# Redesigning a minibinder for a GNAT acetyltransferase

The starting design is a 64-residue, three-helix minibinder aimed at an acetyltransferase (GNAT) domain-containing protein from Carnobacteriaceae. All structures and binding outcomes here come from computation, not experiment.

Target sequence: MENILLYPVQERKDLPKILEIQKEAFKQFYLKYRDKETSPYKEILQDIERKFAMANSRYYLIQVNFINVGFIRIITNRNKSAARISPMAILPQFENRGYGKQAIYDIESRFPTIKEWNLDTIKQETKLINFYLDLGYKCLDKEVVIHKGMHISYFRKTIQ

Starting design: MDELDEEDRRLLRELKRIFAERYGPVSLAEIEFYVRELLPEGDPGSPLFARFMERVEERRRRRR

Predicted starting complex, target first:
């Protein structure tokens, strides 16, 4: 089994790598749901740069054998008691290898003061729903219908 | 149907515009986290978000 490394993005020169992964990973969802207003697929480098510049926002490249297979971004509150995964992406050719699961475990372990982890995903993507349920996230009694066939479900993990 | 109506979509666009000026493109879920965890007291984004969510929740309660 190959182990991932989470590599913190510390320099602007690495942000094109984030953008490239984001476009490739979210292309399938953009094409499937036609969500022109909310899709990460539509973001440009300037958008990634603004998110990188925020003090409470952190990007990590997910690497396997020096190959970038994905990324994870988190947003934390000031005292680092709560965070949001916003978003995580694994390149399609690297899916179903446990890399996303390892990335979630690694990011949670890096922030031991964070007792509440939040995320959202598309309700209709059953594989993603089950992925987060298997990781101990609970589906909240909250749902937003963006349009026919695209519902947003909210997930939270509370660590004692 | 509990789909967003035209007024809901207007509110969502306004929310996204306001938050994008500060944070870059945002999803609705990110807006909620910012409102709950990061916005200063009295920020106008909070009541706008509350109004949007109240409309969404009211529609869910009316389902048959």
């Amino acid at each position: 089994m190959e182990n991932i490394l989470l590599y913190p993005v510390q320099e602007r020169k690495d942000l094109p790598k984030i953008l490239e992964i984001q476009k490739e990973a979210f292309k399938q969802f953009y094409l499937k749901y036609r969500d022109k207003e909310t899709s990460p697929y539509k973001e440009i480098l300037q958008d990634i740069e603004r998110k990188f510049a925020m003090a409470n926002s952190r990007y990590y490249l997910i690497q396997v054998n020096f190959i970038n297979v994905g990324f994870i971004r988190i947003i934390t509150n000031r005292n680092k008691s709560a965070a949001r995964i916003s978003p995580m992406a694994i390149l399609p050719q690297f899916e179903n290898r446990g890399y996303g699961k390892q990335a979630i475990y690694d990011i949670e372990s890096r922030f031991p003061t964070i007792k509440e982890w939040n995320l959202d995903t598309i309700k209709q993507e059953t594989k993603l729903i089950n992925f987060y349920l298997d990781l101990g996230y609970k589906c909240l009694d909250k749902e937003v219908v963006i349009h026919k066939g695209m519902h947003i479900s909210y997930f939270r993990k509370t660590i004692q | 149907m509990d789909e967003l109506d035209e007024e809901d979509r207007r509110l969502l666009r306004e929310l996204k515009r306001i938050f994008a000026e500060r944070y870059g493109p945002v999803s609705l879920a990110e807006i909620e986290f910012y409102v709950r965890e990061l916005l200063p007291e009295g920020d106008p984004g909070s009541p706008l978000f509350a109004r949007f969510m109240e409309r969404v929740e009211e529609r869910r309660r009316r389902r048959r």

The binder's second helix lies across the target's strands. Its F33 nestles among the target's I75, T76, A82, A83 and R84, and its A29 faces the target's D120 and Y154. Along that helix, E30, E32 and R36 form salt bridges with the target's R73, K142 and E116, respectively. The binder's N-terminal loop runs beside the target's I146 and H147, while the end of its first helix and the following loop meet the target's R50, K51 and M54.

Each variant is made from, and compared with, the best design so far. Changes always refer to binder residues.

## 1. E3S, E21M and R36K

Q: What happens when E3S, E21M and R36K are made together?

A: The variant is predicted to weaken binding and is dropped. Serine at loop position 3 gives up the contact with the target's H147, and M21 loses a faint one with the target's R50. K36 preserves the salt bridge to the target's E116, so the other changes look likelier causes, though none is isolated.

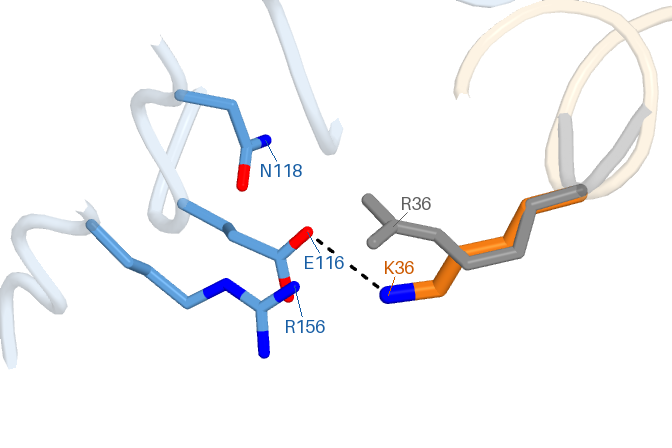
R36K near the target's E116, N118 and R156, with the old side chain gray, the new one orange and target residues blue. Each close-up shows one of several predicted models, with close polar atoms joined by dashes; the discussion ignores those that don't recur across predictions.

## 2. L38M

Q: How does L38M, in the second helix, fare?

A: It is predicted to strengthen binding and is carried forward. Leucine rested against the target's N77, whereas methionine reaches the target's N56, perhaps because its unbranched chain is more flexible. The binder's L4 also gains a backbone hydrogen bond with the target's V145, too far away for an obvious explanation.

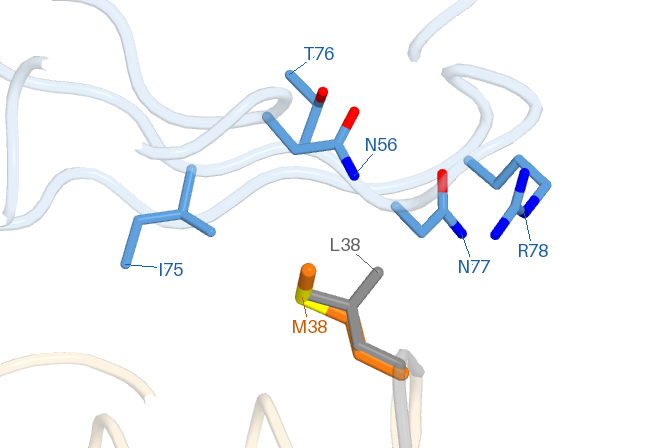
L38M with the target's N56, N77 and R78.

## 3. K16R, Y23L and P25Y

Q: What comes of combining K16R, Y23L and P25Y?

A: Binding is predicted to weaken sharply, so the L38M design stays. R16 adds a salt bridge to the target's E37, L23 still meets the target's M54, and Y25 adds hydrogen bonds to the target's backbone. However, the binder's E30 and Y34 lose their packing against the target's S86 and I75. The new contacts may come at the expense of the second helix's fit.

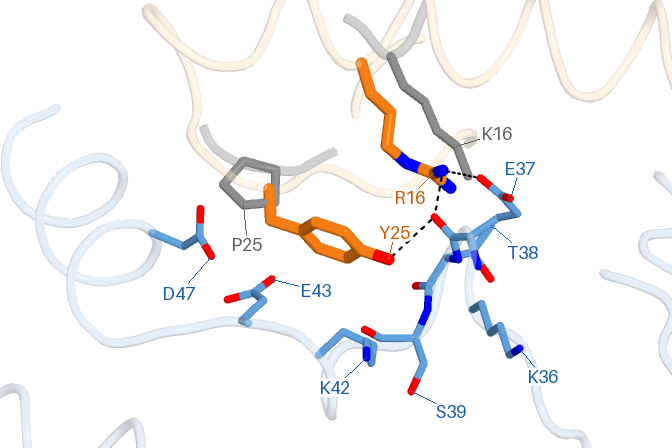
P25Y and K16R with the target's E37, T38, S39, E43 and D47.

## 4. Y23L, P25E and A29Y

Q: And Y23L together with P25E and A29Y?

A: This set is predicted to weaken binding greatly and is discarded. No reliable bound arrangement emerges. Tyrosine may crowd the spot where alanine met the target's D120 and Y154, and glutamate puts a negative charge where proline lay against the target's D47. Either could contribute.

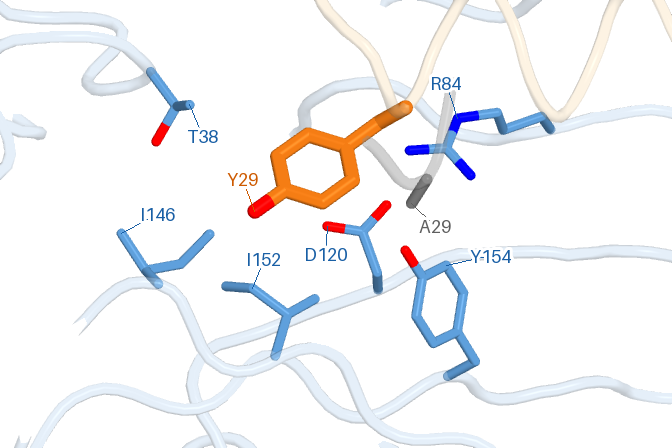
A29Y with the target's R84, D120 and Y154.

## 5. L4V

Q: What does L4V do in the N-terminal loop?

A: It is predicted to weaken binding severely and is not kept. Leucine lay against the target's I146 and made a backbone hydrogen bond with the target's V145. Valine holds neither, and the binder's E3 loses its contacts too. The shorter side chain probably cannot anchor the loop.

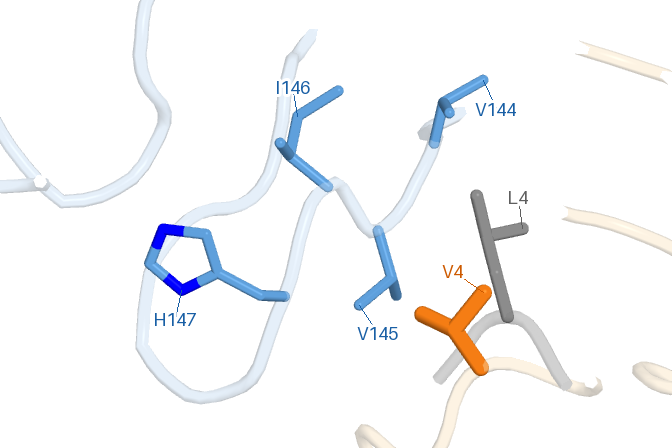
L4V beside the target's V144, V145, I146 and H147.

## 6. F33Y

Q: How does the second helix respond to F33Y?

A: The change is predicted to weaken binding, and phenylalanine stays. Tyrosine forms hydrogen bonds to the backbone of the target's I75, N77 and A82, but no longer packs against the target's T76 and A82. The binder's E3 and L4 also lose hydrogen bonds. Accommodating the hydroxyl may shift an otherwise well-seated ring.

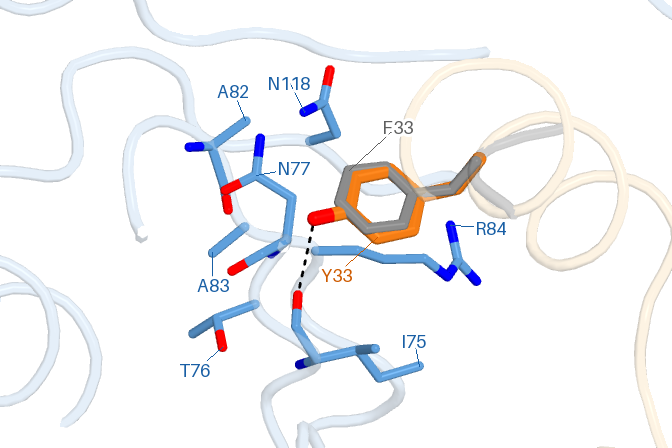
F33Y among the target's I75, T76, N77, A82, A83 and R84.

## 7. A29Q

Q: What follows from A29Q alone?

A: Predicted binding weakens greatly, and the variant is set aside. Alanine sat against the target's D120 and Y154, but with glutamine the binder cannot be placed with confidence. As this is the only change, it suggests there is little room for a longer side chain here.

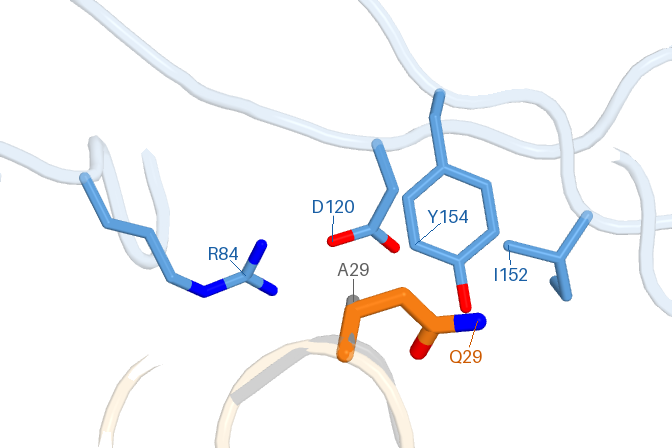
A29Q facing the target's R84, D120 and Y154.

## 8. A20L, Y23F and V56A

Q: How do A20L, Y23F and V56A work together?

A: They are predicted to weaken binding substantially and are left behind. L20 loses the backbone hydrogen bond to the target's R50, although F23 still meets the target's M54. In the third helix, A56 gives up light contact with the target's E143 and V144. The binder's N-terminal loop loosens as well, and no single cause can be picked out.

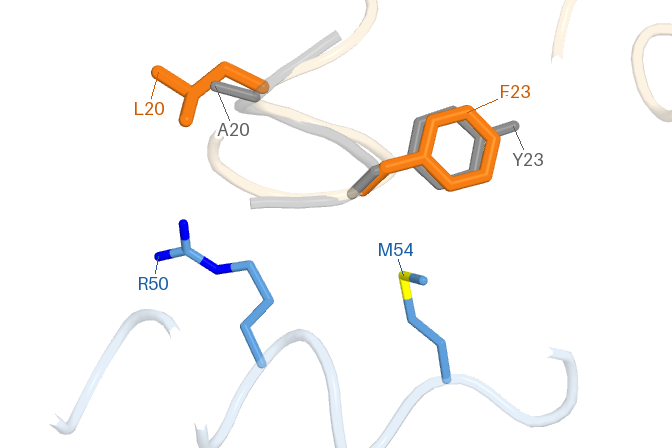
Y23F and A20L with the target's R50 and M54.

## 9. R13Q, K16S and F33I

Q: What is the effect of R13Q, K16S and F33I?

A: The trio is predicted to weaken binding markedly and is dropped. No dependable complex is modelled. Branched isoleucine may fill the site around the target's I75 and R84 less well than a flat ring. The first helix also loses positive charges near the target's E37 and T38, so F33I cannot take sole blame.

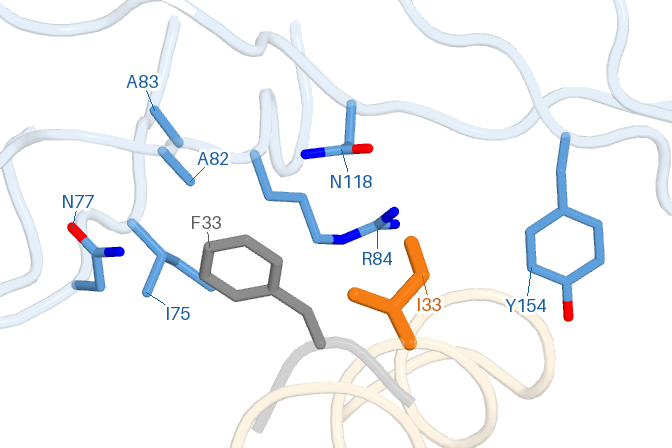
F33I, laid onto the earlier design's pose, with the target's I75, A82, A83 and R84.

## 10. E3I

Q: What about E3I by itself?

A: Isoleucine here is predicted to weaken binding, so glutamate remains. E3 touched the target's V145 and H147 and hydrogen-bonded to the backbone of the target's K148. I3 makes no lasting contact, and the binder's L4 and R9 lose their hold too. A polar side chain may help pin this stretch in place.

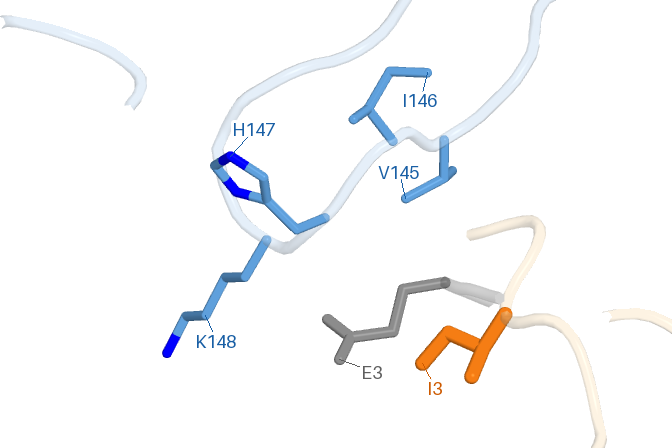
E3I beside the target's V145, H147 and K148.

## 11. A29G

Q: How does the design take A29G?

A: The change is predicted to strengthen binding, and it joins L38M in the best design so far. Glycine only grazes the target's R84, D120 and Y154. The binder's S27 gains a hydrogen bond to the target's R84, while its E32 loses packing against the target's K142. Glycine usually costs helix stability, but removing the methyl group may let this helix settle more comfortably.

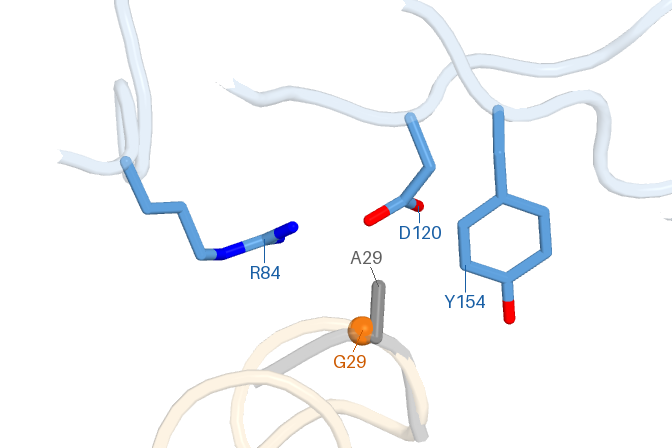
A29G with the target's R84, D120 and Y154.

## 12. R22M, G29R and E37M

Q: Where do R22M, G29R and E37M lead?

A: They are predicted to weaken binding drastically and are not adopted. The binder's placement becomes uncertain. R22 had only brushed the target's R50, but methionine at 37 cannot replace glutamate's hydrogen bond to the target's N77. Arginine at 29 fits the pattern of large residues faring poorly there, even with the target's acidic D120 nearby.

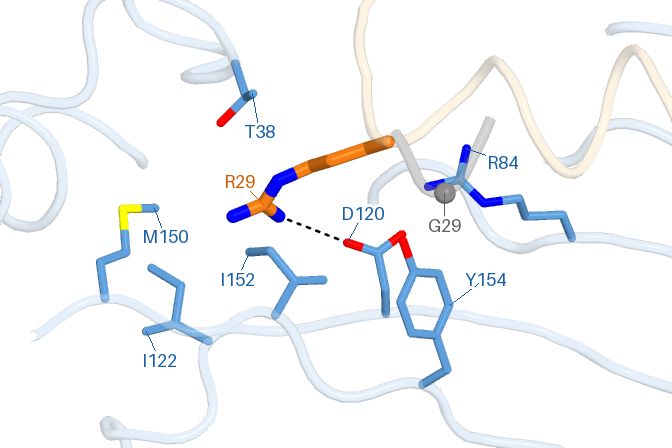
G29R with the target's R84, D120 and Y154.

## 13. D2K, K16L and R36P

Q: What results from D2K, K16L and R36P?

A: Predicted binding weakens steeply, and the best design so far stands. No trustworthy pose is found. The changes remove the side chains that formed salt bridges from binder position 16 to the target's E37 and from 36 to the target's E116. Proline may also distort the second helix, while D2 had little contact to lose.

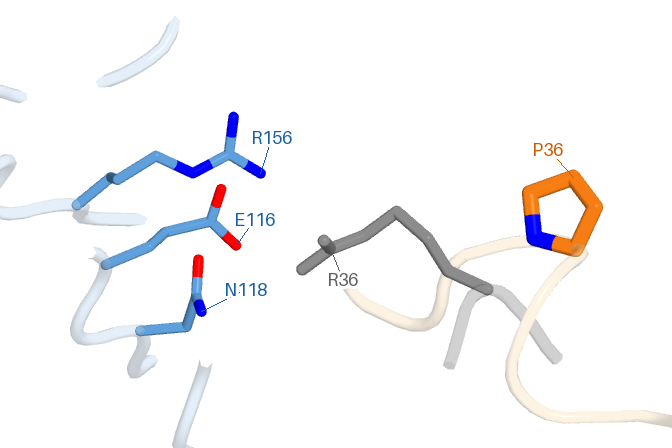
R36P, laid onto the earlier design's pose, with the target's E116, N118 and R156.

## 14. V26T

Q: What does V26T do in the loop before the second helix?

A: It is predicted to leave binding about the same and is not carried forward. Valine only skimmed the target's T38, and the similarly shaped threonine makes no persistent contact. This side chain seems to contribute little to the interface.

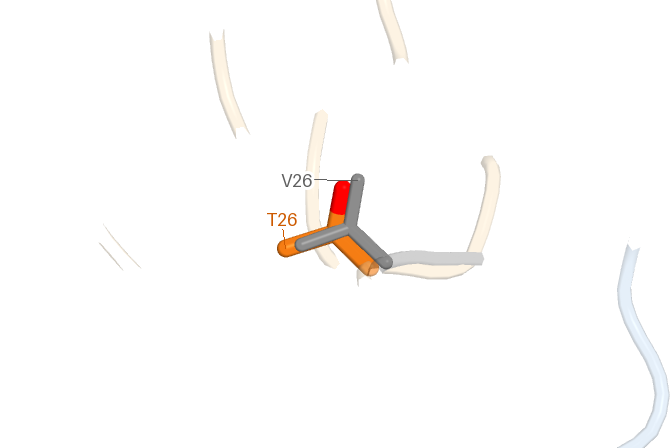
V26T, with no target residue close enough to be drawn.

## 15. E3L, E37R and R60K

Q: How does a variant with E3L, E37R and R60K compare?

A: It is predicted to weaken binding heavily and is discarded. No bound arrangement is reliable. Leucine cannot supply E3's side-chain hydrogen bonding, and lysine may not reproduce R60's salt bridge to the target's D141. Arginine at 37 could in principle pair with the target's E116, but any benefit is invisible in this combination.

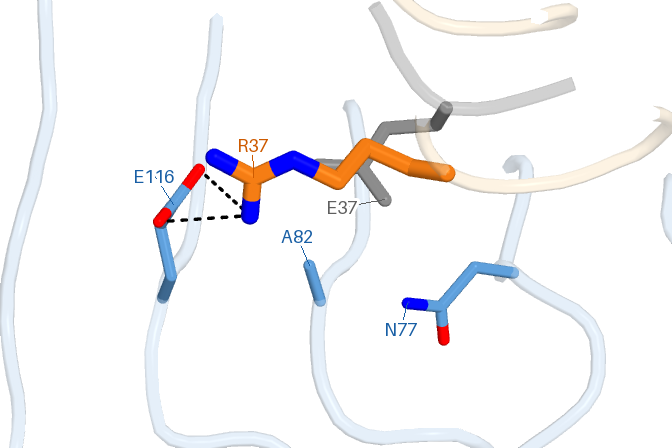
E37R near the target's N77, A82 and E116.

## 16. L4F

Q: What happens with L4F?

A: Phenylalanine is predicted to weaken binding, so leucine is retained. The ring rests against the target's V144 and V145 instead of I146, and the backbone hydrogen bonds involving the binder's position 4 and R9 disappear. Taken with L4V, this suggests that shape matters here as well as hydrophobicity.

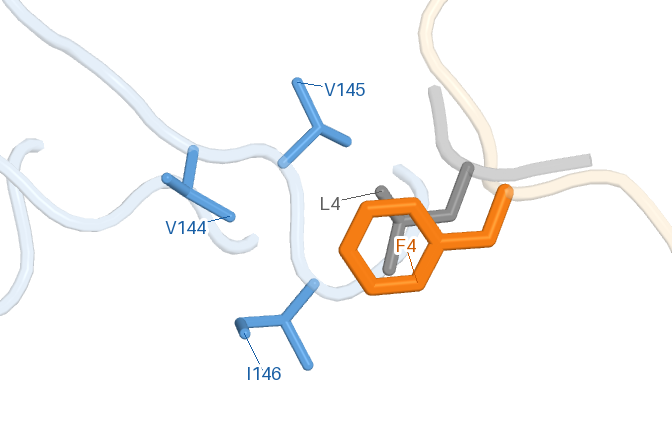
L4F beside the target's V144, V145 and I146.

## 17. A20S, E37Q and P47I

Q: What do A20S, E37Q and P47I achieve together?

A: The combination is predicted to strengthen binding, and all three are carried forward. The binder's E37 sat near the target's E116, negative beside negative. Neutral Q37 hydrogen-bonds to that glutamate, keeps the bond to the target's N77 and touches the target's A82. S20 retains the backbone bond to the target's R50, and position 47 stays off the interface, though the binder's M38 leaves the target's N56. Relief of repulsion is a plausible explanation, but E37Q is not tested alone.

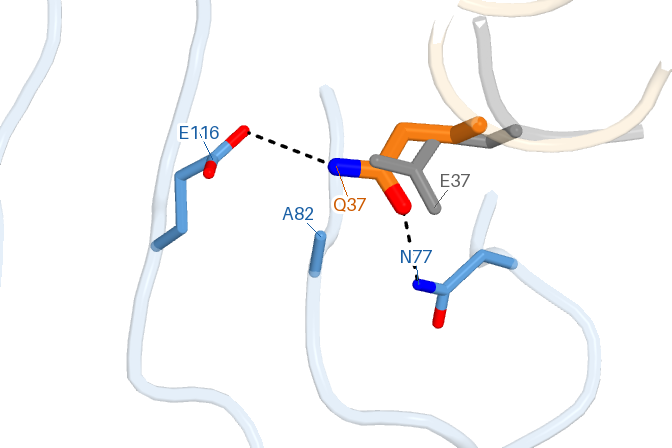
E37Q with the target's N77, A82 and E116.

## 18. D2P, V26T and S27T

Q: How do the loop changes D2P, V26T and S27T fare?

A: They are predicted to weaken binding and are not kept. T27 loses serine's hydrogen bond to the target's R84, and the binder's V56 and R60 lose packing against the target's V144 and E143. New contacts from the binder's M1 apparently do not compensate. Since V26T alone made little difference, S27T or D2P is more likely responsible.

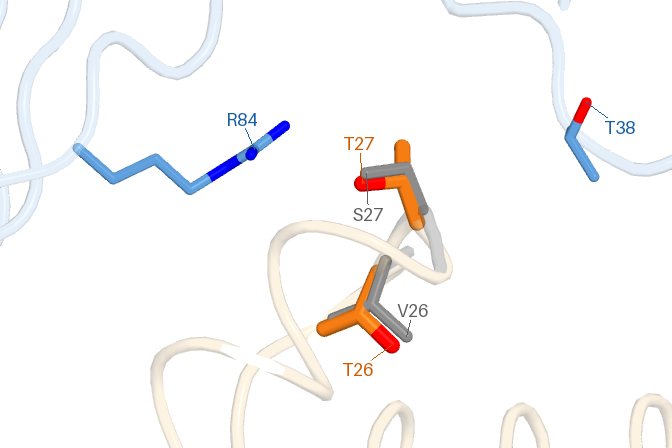
S27T and V26T with the target's T38 and R84.

## The final design

The best design overall carries A20S, A29G, E37Q, L38M and P47I. It is predicted to bind far more strongly than the starting design, with a confidently modelled interface.

Final sequence: MDELDEEDRRLLRELKRIFSERYGPVSLGEIEFYVRQMLPEGDPGSILFARFMERVEERRRRRR

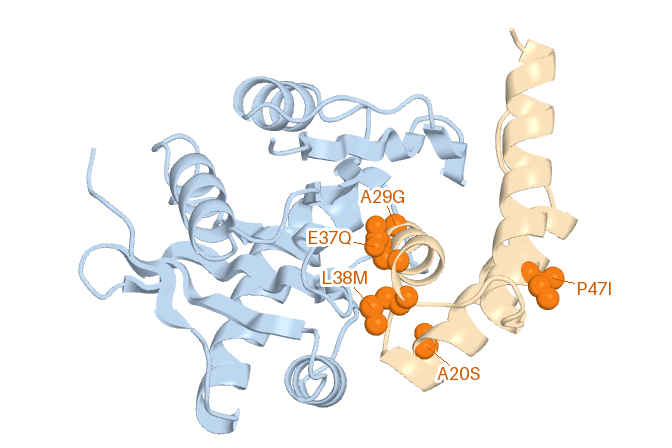
The final complex, with the target pale blue, the binder pale orange and side chains that differ from the start as orange spheres.

## What this target wants from a binder

The predictions favor a second helix that sits close against the target's strands. Binder position 29 does best as glycine, and every variant with something larger than alanine there fares much worse. Position 33 favors phenylalanine, whose ring lies between the target's I75 and R84, over tyrosine. Methionine is preferred to leucine at 38, and neutral, hydrogen-bonding glutamine appears suited to 37, beside the target's E116.

Around this core, the favored design keeps salt bridges from its E30, E32, R36 and R60 to the target's R73, K142, E116 and D141, respectively, plus a hydrogen bond from its S27 to the target's R84. These roles rest on modelled contacts rather than isolated changes.

The N-terminal loop provides another anchor, with glutamate favored at 3 and leucine at 4 along the target's V145 to K148. The predictions argue against isoleucine at 3, valine or phenylalanine at 4, bulk at 29, and extra hydrogen bonds gained at the cost of existing packing.